Client: The target is part of the enterobacterial hybrid sensor histidine kinase that partners EvgA. Its site spans helices, strands and loops.

The target sequence is: MDIIPGAIYSEDRENNVLFAEAFITTPYVFVMQKAPDSEQTLKKGMKVAIPYYYELHSQLKEMYPEVEWIQVDNASAAFHKVKEGELDALVATQLNSRYMIDHYYPNELYHFLIPGVPNASLSFAFPRGEPELKDIINKALNAIPQAKFCA

The starting minibinder is: SFEFDLSYFKGDPDFDSFKERLRELSSPEAVREFYDSPEFLRYLLAIARSTKGKSEEERVAIVASFLVFAMLFFEAILNGETPDSFFEQILH

Modelled complex:
């Protein structure tokens, strides 16, 4: 997991805002047309898409050696291909998957956590010099894991 | 919890400017560098300031929606999508 720290300005740069590192992590999931009733796993010969920037490919190939891994460059199109059955599954972050499923594929696509892989992480620069705004921004950052994406 | 809602930003010139700036970013490295920059911070602060006068709950929801939008954009670029493709998807 890579964390990108924020910049810190010296006092000699009067009026500069001190940036503090802020980050959010989200787990990776498999997205499928329907989760198995008793087991949420991949089967031999499934066609599973993985986005081309994800570093997980070698780890997932070791965990699921009999899966046909397909590199994709358009995750939104891959969600639709899973819905139509062209792909059996897609690797995505939980945040993006919750958005896509709840907004575009309610009751049509489902997701479940990928065991034993590190979380995705995302960092933002964060202001330190405006305490009222810092309080609101901190509360917003803390709310993100509880986001709801209305159907 | 809060409901993600981009309608907060309809007609918002700071948000429109932010989207135009994002159109210039064509790689995950460019997005990561931008999000770690004072320029991104200025957009975030502009959005947060624009909520002055609303309840704390609504202010938090608006700022969180902006941040989720930024996070979803970064993931889209990580997945190889273009900014325009992402905007068409998310703004429907």
């Amino acid at each position: 997991m890579d964390i990108i720290p924020g910049a810190i300005y010296s006092e000699d740069r009067e009026n500069n805002v001190l940036f503090a590192e802020a980050f959010i992590t989200t787990p990776y999931v498999f997205v499928m047309q329907k989760a198995p009733d008793s087991e949420q796993t991949l089967k031999k010969g499934m066609k599973v898409a993985i986005p081309y920037y994800y570093e997980l490919h070698s780890q997932l190939k070791e965990m699921y050696p009999e899966v046909e891994w397909i590199q994709v460059d358009n995750a939104s199109a891959a969600f639709h291909k899973v819905k139509e059955g062209e792909l059996d599954a897609l690797v995505a972050t939980q945040l993006n998957s919750r958005y896509m499923i709840d907004h575009y594929y309610p009751n049509e696509l489902y997701h479940f956590l990928i065991p034993g892989v590190p979380n995705a992480s995302l960092s933002f620069a964060f202001p330190r010099g405006e305490p009222e705004l810092k309080d609101i921004i901190n509360k917003a950052l803390n709310a993100i894991p509880q986001a709801k994406f209305c159907a | 919890s809060f409901e993600f809602d981009l309608s907060y930003f309809k007609g918002d010139p700071d948000f429109d400017s932010f989207k135009e700036r994002l159109r210039e970013l064509s790689s995950p490295e460019a997005v990561r560098e931008f999000y770690d920059s004072p320029e991104f911070l200025r957009y975030l602060l502009a959005i947060a300031r624009s909520t002055k006068g609303k309840s704390e709950e609504e202010r938090v929801a608006i700022v969180a929606s902006f941040l989720v939008f930024a996070m979803l954009f970064f993931e889209a670029i990580l997945n190889g999508e273009t900014p325009d493709s992402f905007f068409e998807q998310i703004l429907h």

How do they fit together?

Consultant: All structures and binding effects here are computed, not measured. The binder's fourth helix lies along a hydrophobic surface including target I137, A140, L141 and I144, while its third helix meets target F19, F124 and P127. Each mutant is compared with the working design, the best so far, initially the starting binder.

Client: What does F4→V + Q89→Y do?

Consultant: It is predicted to impair binding. Binder F4 contacts target Y99 and F149 and makes a backbone hydrogen bond with K148, while binder Q89 rests against target Y104. The mutant cannot be placed reliably, so the cause is unclear.

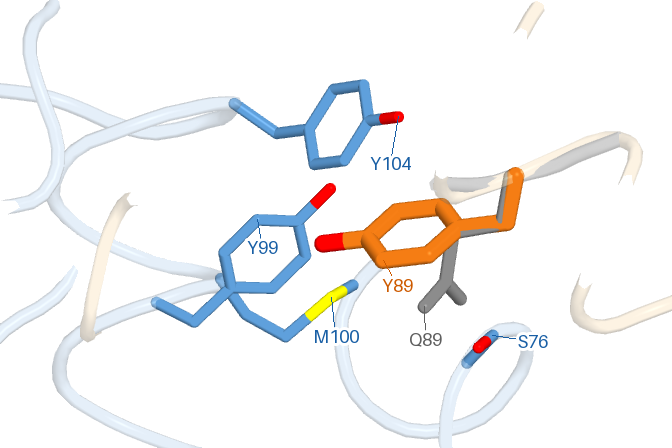
Q89→Y is overlaid on the earlier pose near target Y99 and Y104, with the old side chain gray, the new one orange and target residues blue. Dashes in these pictures mark polar contacts in a single prediction; the text follows the consensus of the predictions, so the two can differ.

Client: And L72→V + H92→L?

Consultant: This mutant is predicted to bind worse. Binder L72 meets target N96 and Y99, whereas binder H92 only grazes target H103 and Y104. Valine may lack the reach, but the new arrangement is uncertain.

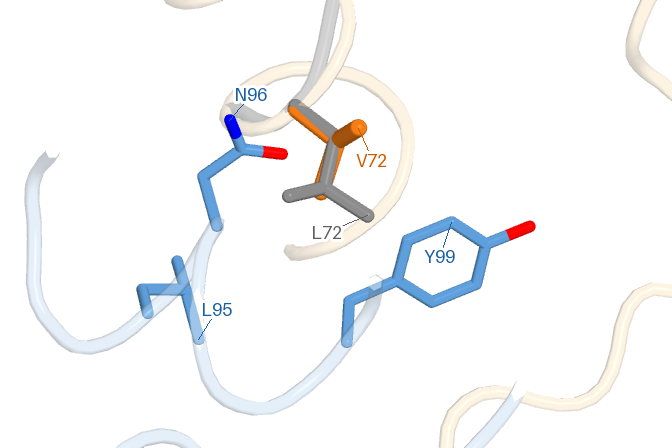
L72→V is overlaid on the earlier pose beside target L95, N96 and Y99.

Client: What about F2→M + I90→S?

Consultant: The pair is expected to reduce affinity. Binder F2 covers target A143 and A147, and binder I90 touches target Y99. Both edits may give up hydrophobic contact, though no dependable pose confirms it.

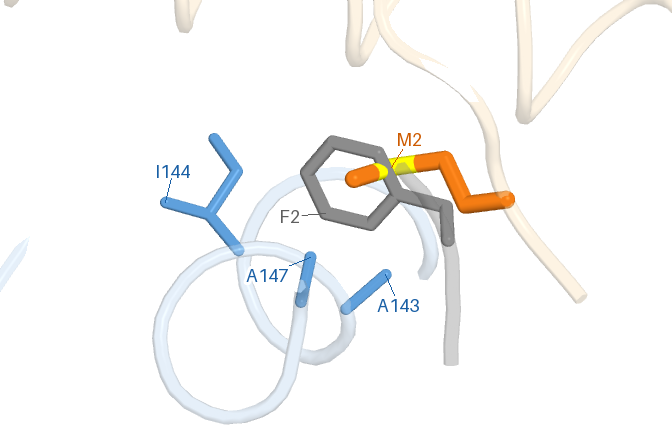
F2→M is shown with target A143, I144 and A147.

Client: How does F40→Y + L78→A fare?

Consultant: It is predicted to improve binding and becomes the working design. Binder position 40 keeps an aromatic ring against target F124, and position 78 still touches target Y53. Binder R32 gains a hydrogen bond to that tyrosine, perhaps because alanine leaves room, though neither edit is isolated. Binder D36 also ends up near the like-charged target E21.

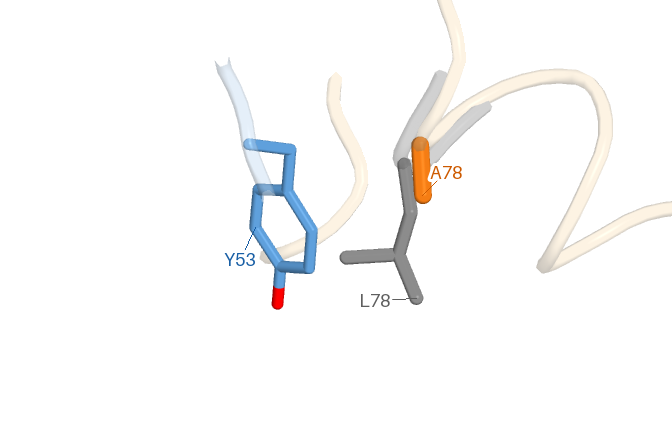
L78→A is shown beside target Y53.

Client: What happens with E29→A + L67→K?

Consultant: It is predicted to be strongly deleterious. Binder E29 hardly reaches target Y53, but binder L67 nestles against target A140, L141 and I144. No reliable pose emerges; burying a charge in that nonpolar patch is the likely problem.

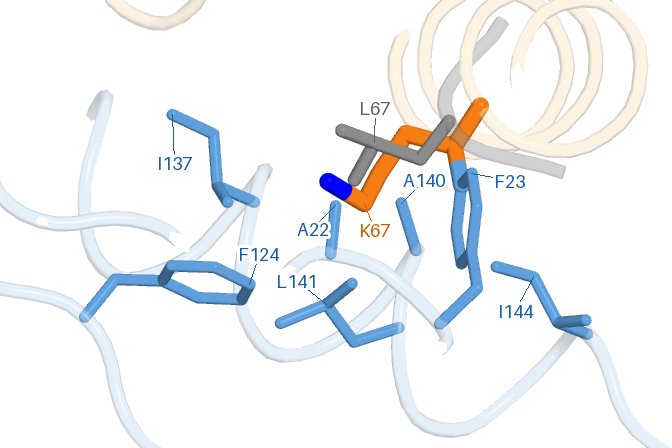
L67→K is shown among target F124, I137, A140, L141 and I144.

Client: And L67→F + L72→K?

Consultant: These edits are predicted to destabilize the complex. The binder adopts a different pose, with its F67 reaching target F124 and I137 but leaving I144. Binder L72 lies against target L95, N96 and Y99, whereas lysine finds no stable partner. Either bulk or charge could drive the shift.

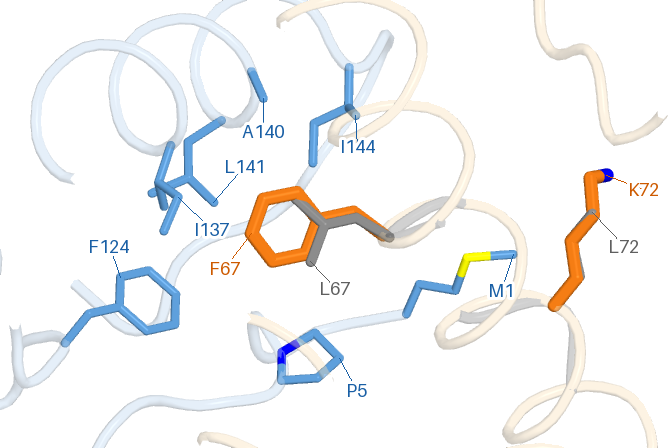
L67→F + L72→K is shown with target F124, I137, L141 and I144, the old binder overlaid on the new pose.

Client: What does D36→R + L41→A do?

Consultant: It is expected to enhance affinity greatly, and both edits join the working design. In the binder's second helix, arginine replaces a likely repulsion from target E21 with a salt bridge. Binder A41 keeps target F19 and A125 while giving up F126 and P127, and binder R42 gains a salt bridge to target D12. Charge matching is a plausible explanation, although the smaller alanine may also help.

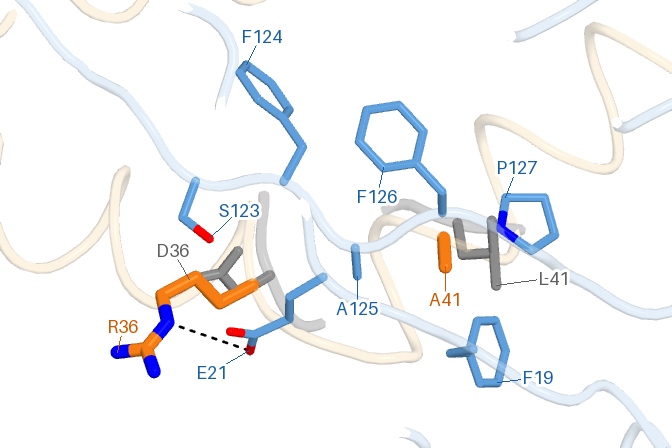
D36→R + L41→A is shown with target F19, E21, S123 and A125.

Client: How about R59→L + F74→P?

Consultant: The mutant is predicted to bind far worse. Binder R59 forms a salt bridge with target E132, and binder F74 contacts target Y53 and L122. The new pose is unresolved, but leucine cannot keep that bridge and proline probably disrupts the fourth helix.

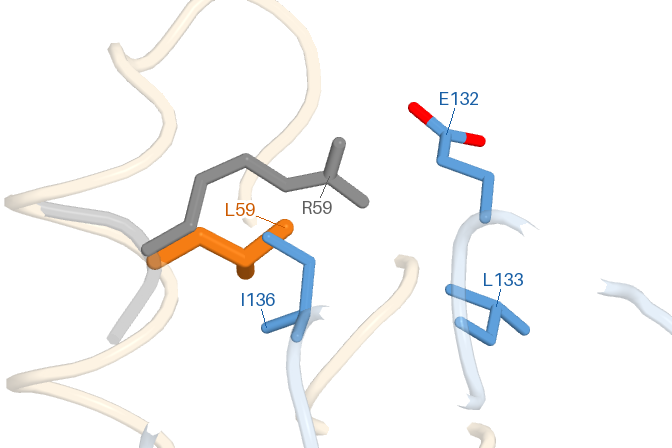
R59→L is overlaid on the earlier pose near target E132, L133 and I136.

Client: And V60→W + M71→I?

Consultant: This pair is predicted to be beneficial and is carried forward. Binder W60 keeps target I136, K139 and A140 and extends to A143. Binder I71 retains methionine's partners, target I24, L95, F124 and I144. Wider coverage or a less flexible side chain in that pocket could account for the gain.

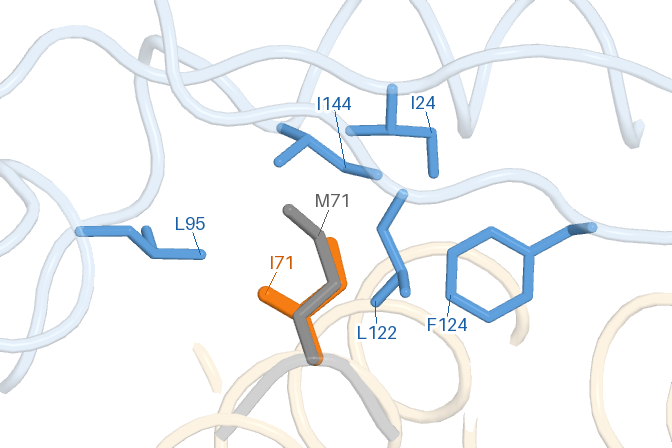
M71→I is shown among target I24, L95, F124 and I144.

Client: What comes of A41→S + W60→I?

Consultant: It is predicted to impair binding. Binder S41 keeps target F19 and A125 but loses F126, and binder I60 retains only target K139. The salt bridge from binder R49 to target E130 also disappears. A hydroxyl may suit the nonpolar surroundings of position 41 poorly, but the effects cannot be separated.

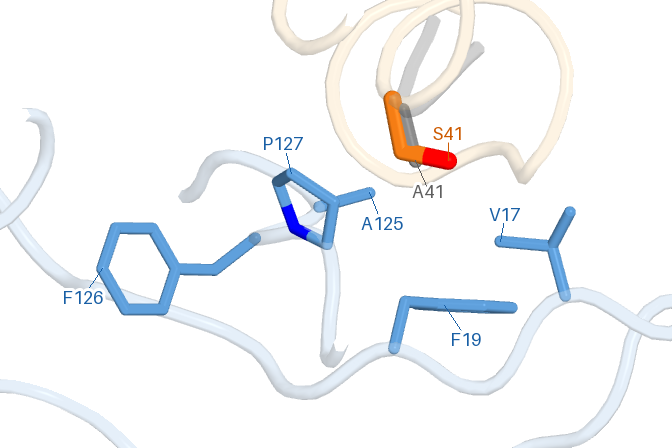
A41→S is shown with target F19, A125 and F126.

Client: What about R32→W + A41→T?

Consultant: That is expected to reduce affinity sharply. Binder R32 hydrogen-bonds to target Y53 and the S121 backbone; tryptophan trades those bonds for contact with target I24, T26 and L95. Binder T41 merely brushes target A125, suggesting a poorer fit than alanine's.

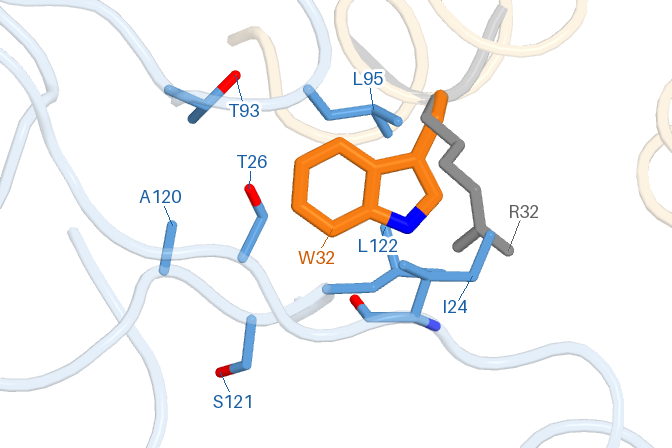
R32→W is shown near target I24, T26, L95 and L122, the old binder overlaid on the new pose.

Client: And L45→N + E56→A?

Consultant: Together they are predicted to destabilize the complex severely. Binder L45 rests on target P127, and binder E56 pairs with target K139. The mutant's placement is uncertain, but losing both a nonpolar contact and a salt bridge could explain it.

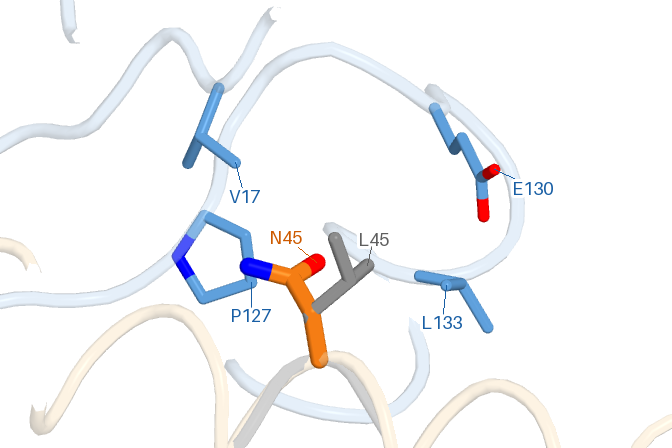
L45→N is overlaid on the earlier pose near target V17, P127 and L133.

Client: How does P28→A + L72→Q fare?

Consultant: It is predicted to be highly deleterious. Binder P28 touches target Y53, and binder L72 sits against target L95, N96 and Y99. There is no trustworthy pose. With the valine and lysine mutants, this suggests a preference for leucine at 72, though each carries another edit.

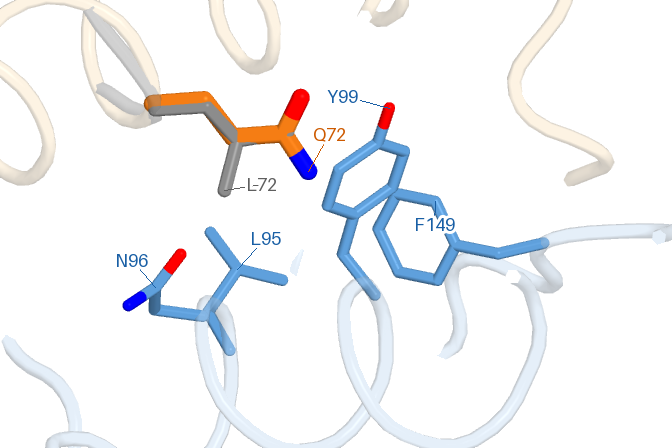
L72→Q is overlaid on the earlier pose beside target L95, N96, Y99 and F149.

Client: What does E3→W + R32→W do?

Consultant: The mutant is predicted to bind much worse. Binder position 3 moves from target C150 to I144. Binder W32 touches target S121 and L122 but again lacks arginine's hydrogen bonds, which suggests that they matter.

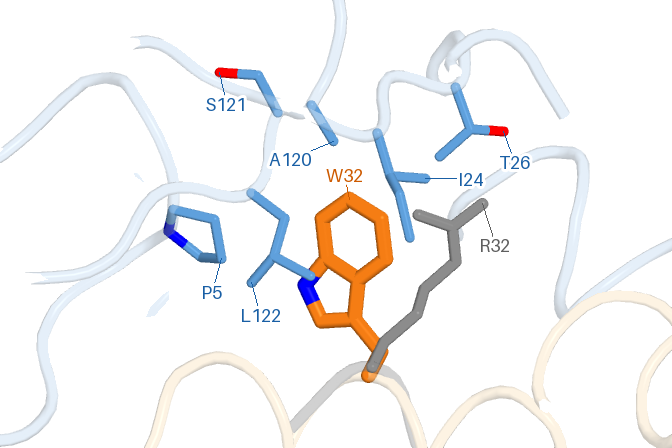
R32→W is shown near target S121 and L122, the old binder overlaid on the new pose.

Client: And R36→P + P38→T?

Consultant: These edits are predicted to impair binding greatly. Binder R36 pairs with target E21, and binder P38 lies against target F19. No credible pose results, but proline at 36 removes the charge and may distort the second helix.

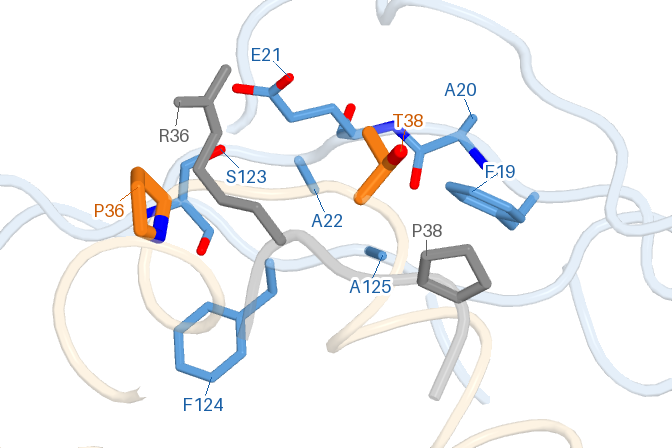
R36→P + P38→T is overlaid on the earlier pose near target F19, E21 and S123.

Client: What about W60→Q + L67→V?

Consultant: It is predicted to be roughly neutral, so the working design stays. Binder Q60 keeps only target K139, while binder V67 preserves contact with target L141 and I144. Tryptophan's broad coverage therefore seems dispensable, unless valine offsets its loss.

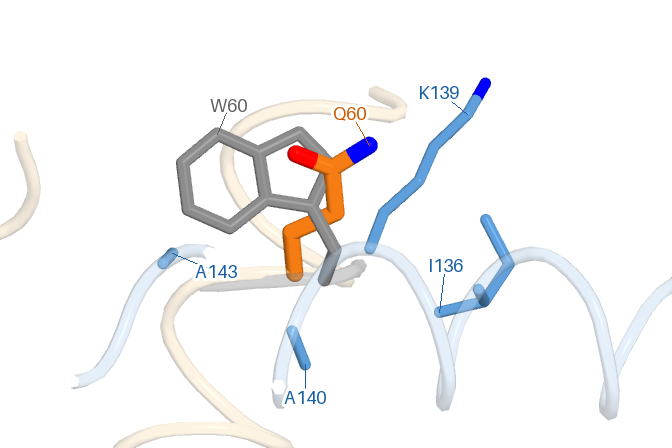
W60→Q is shown with target I136, K139, A140 and A143.

Client: Which design ranks highest overall?

Consultant: The one carrying D36→R + F40→Y + L41→A + V60→W + M71→I + L78→A, which is predicted to bind far better than the start, with a confidently modelled interface.

Its sequence is: SFEFDLSYFKGDPDFDSFKERLRELSSPEAVREFYRSPEYARYLLAIARSTKGKSEEERWAIVASFLVFAILFFEAIANGETPDSFFEQILH

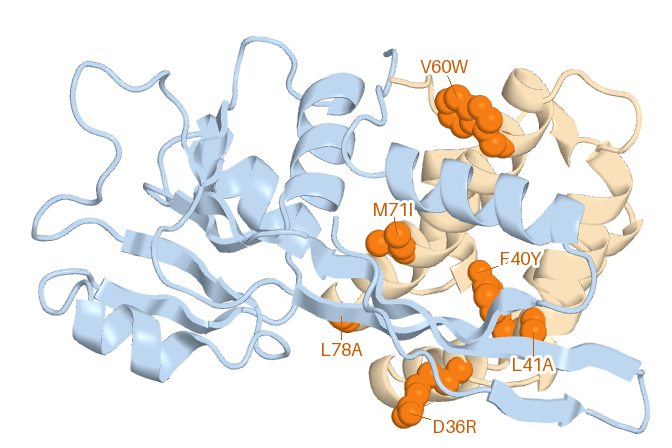
The final complex shows the target in pale blue and the binder in pale orange, with side chains that differ from the start as orange spheres.

Client: So what does this target want from a binder?

Consultant: The predictions favor a nonpolar face on the fourth helix: an aliphatic residue at binder 67 against target L141 and I144, isoleucine at 71 against target I24 and F124, and leucine at 72 against target L95 and Y99. Nearby, they favor an aromatic ring at binder 40 and alanines at 41 and 78, while 60 appears more tolerant.

Around that core, they favor matched polar partners: binder R36 with target E21, binder R32 with target Y53 and S121, and binder E56 and R59 with target K139 and E132, respectively. They disfavor lysine at binder 67 or 72, tryptophan at 32, hydroxyl side chains at 41, proline at 36 or 74, and trimming the binder's outlying F2, F4 and I90. Because the edits come in pairs, each single-position preference remains an inference.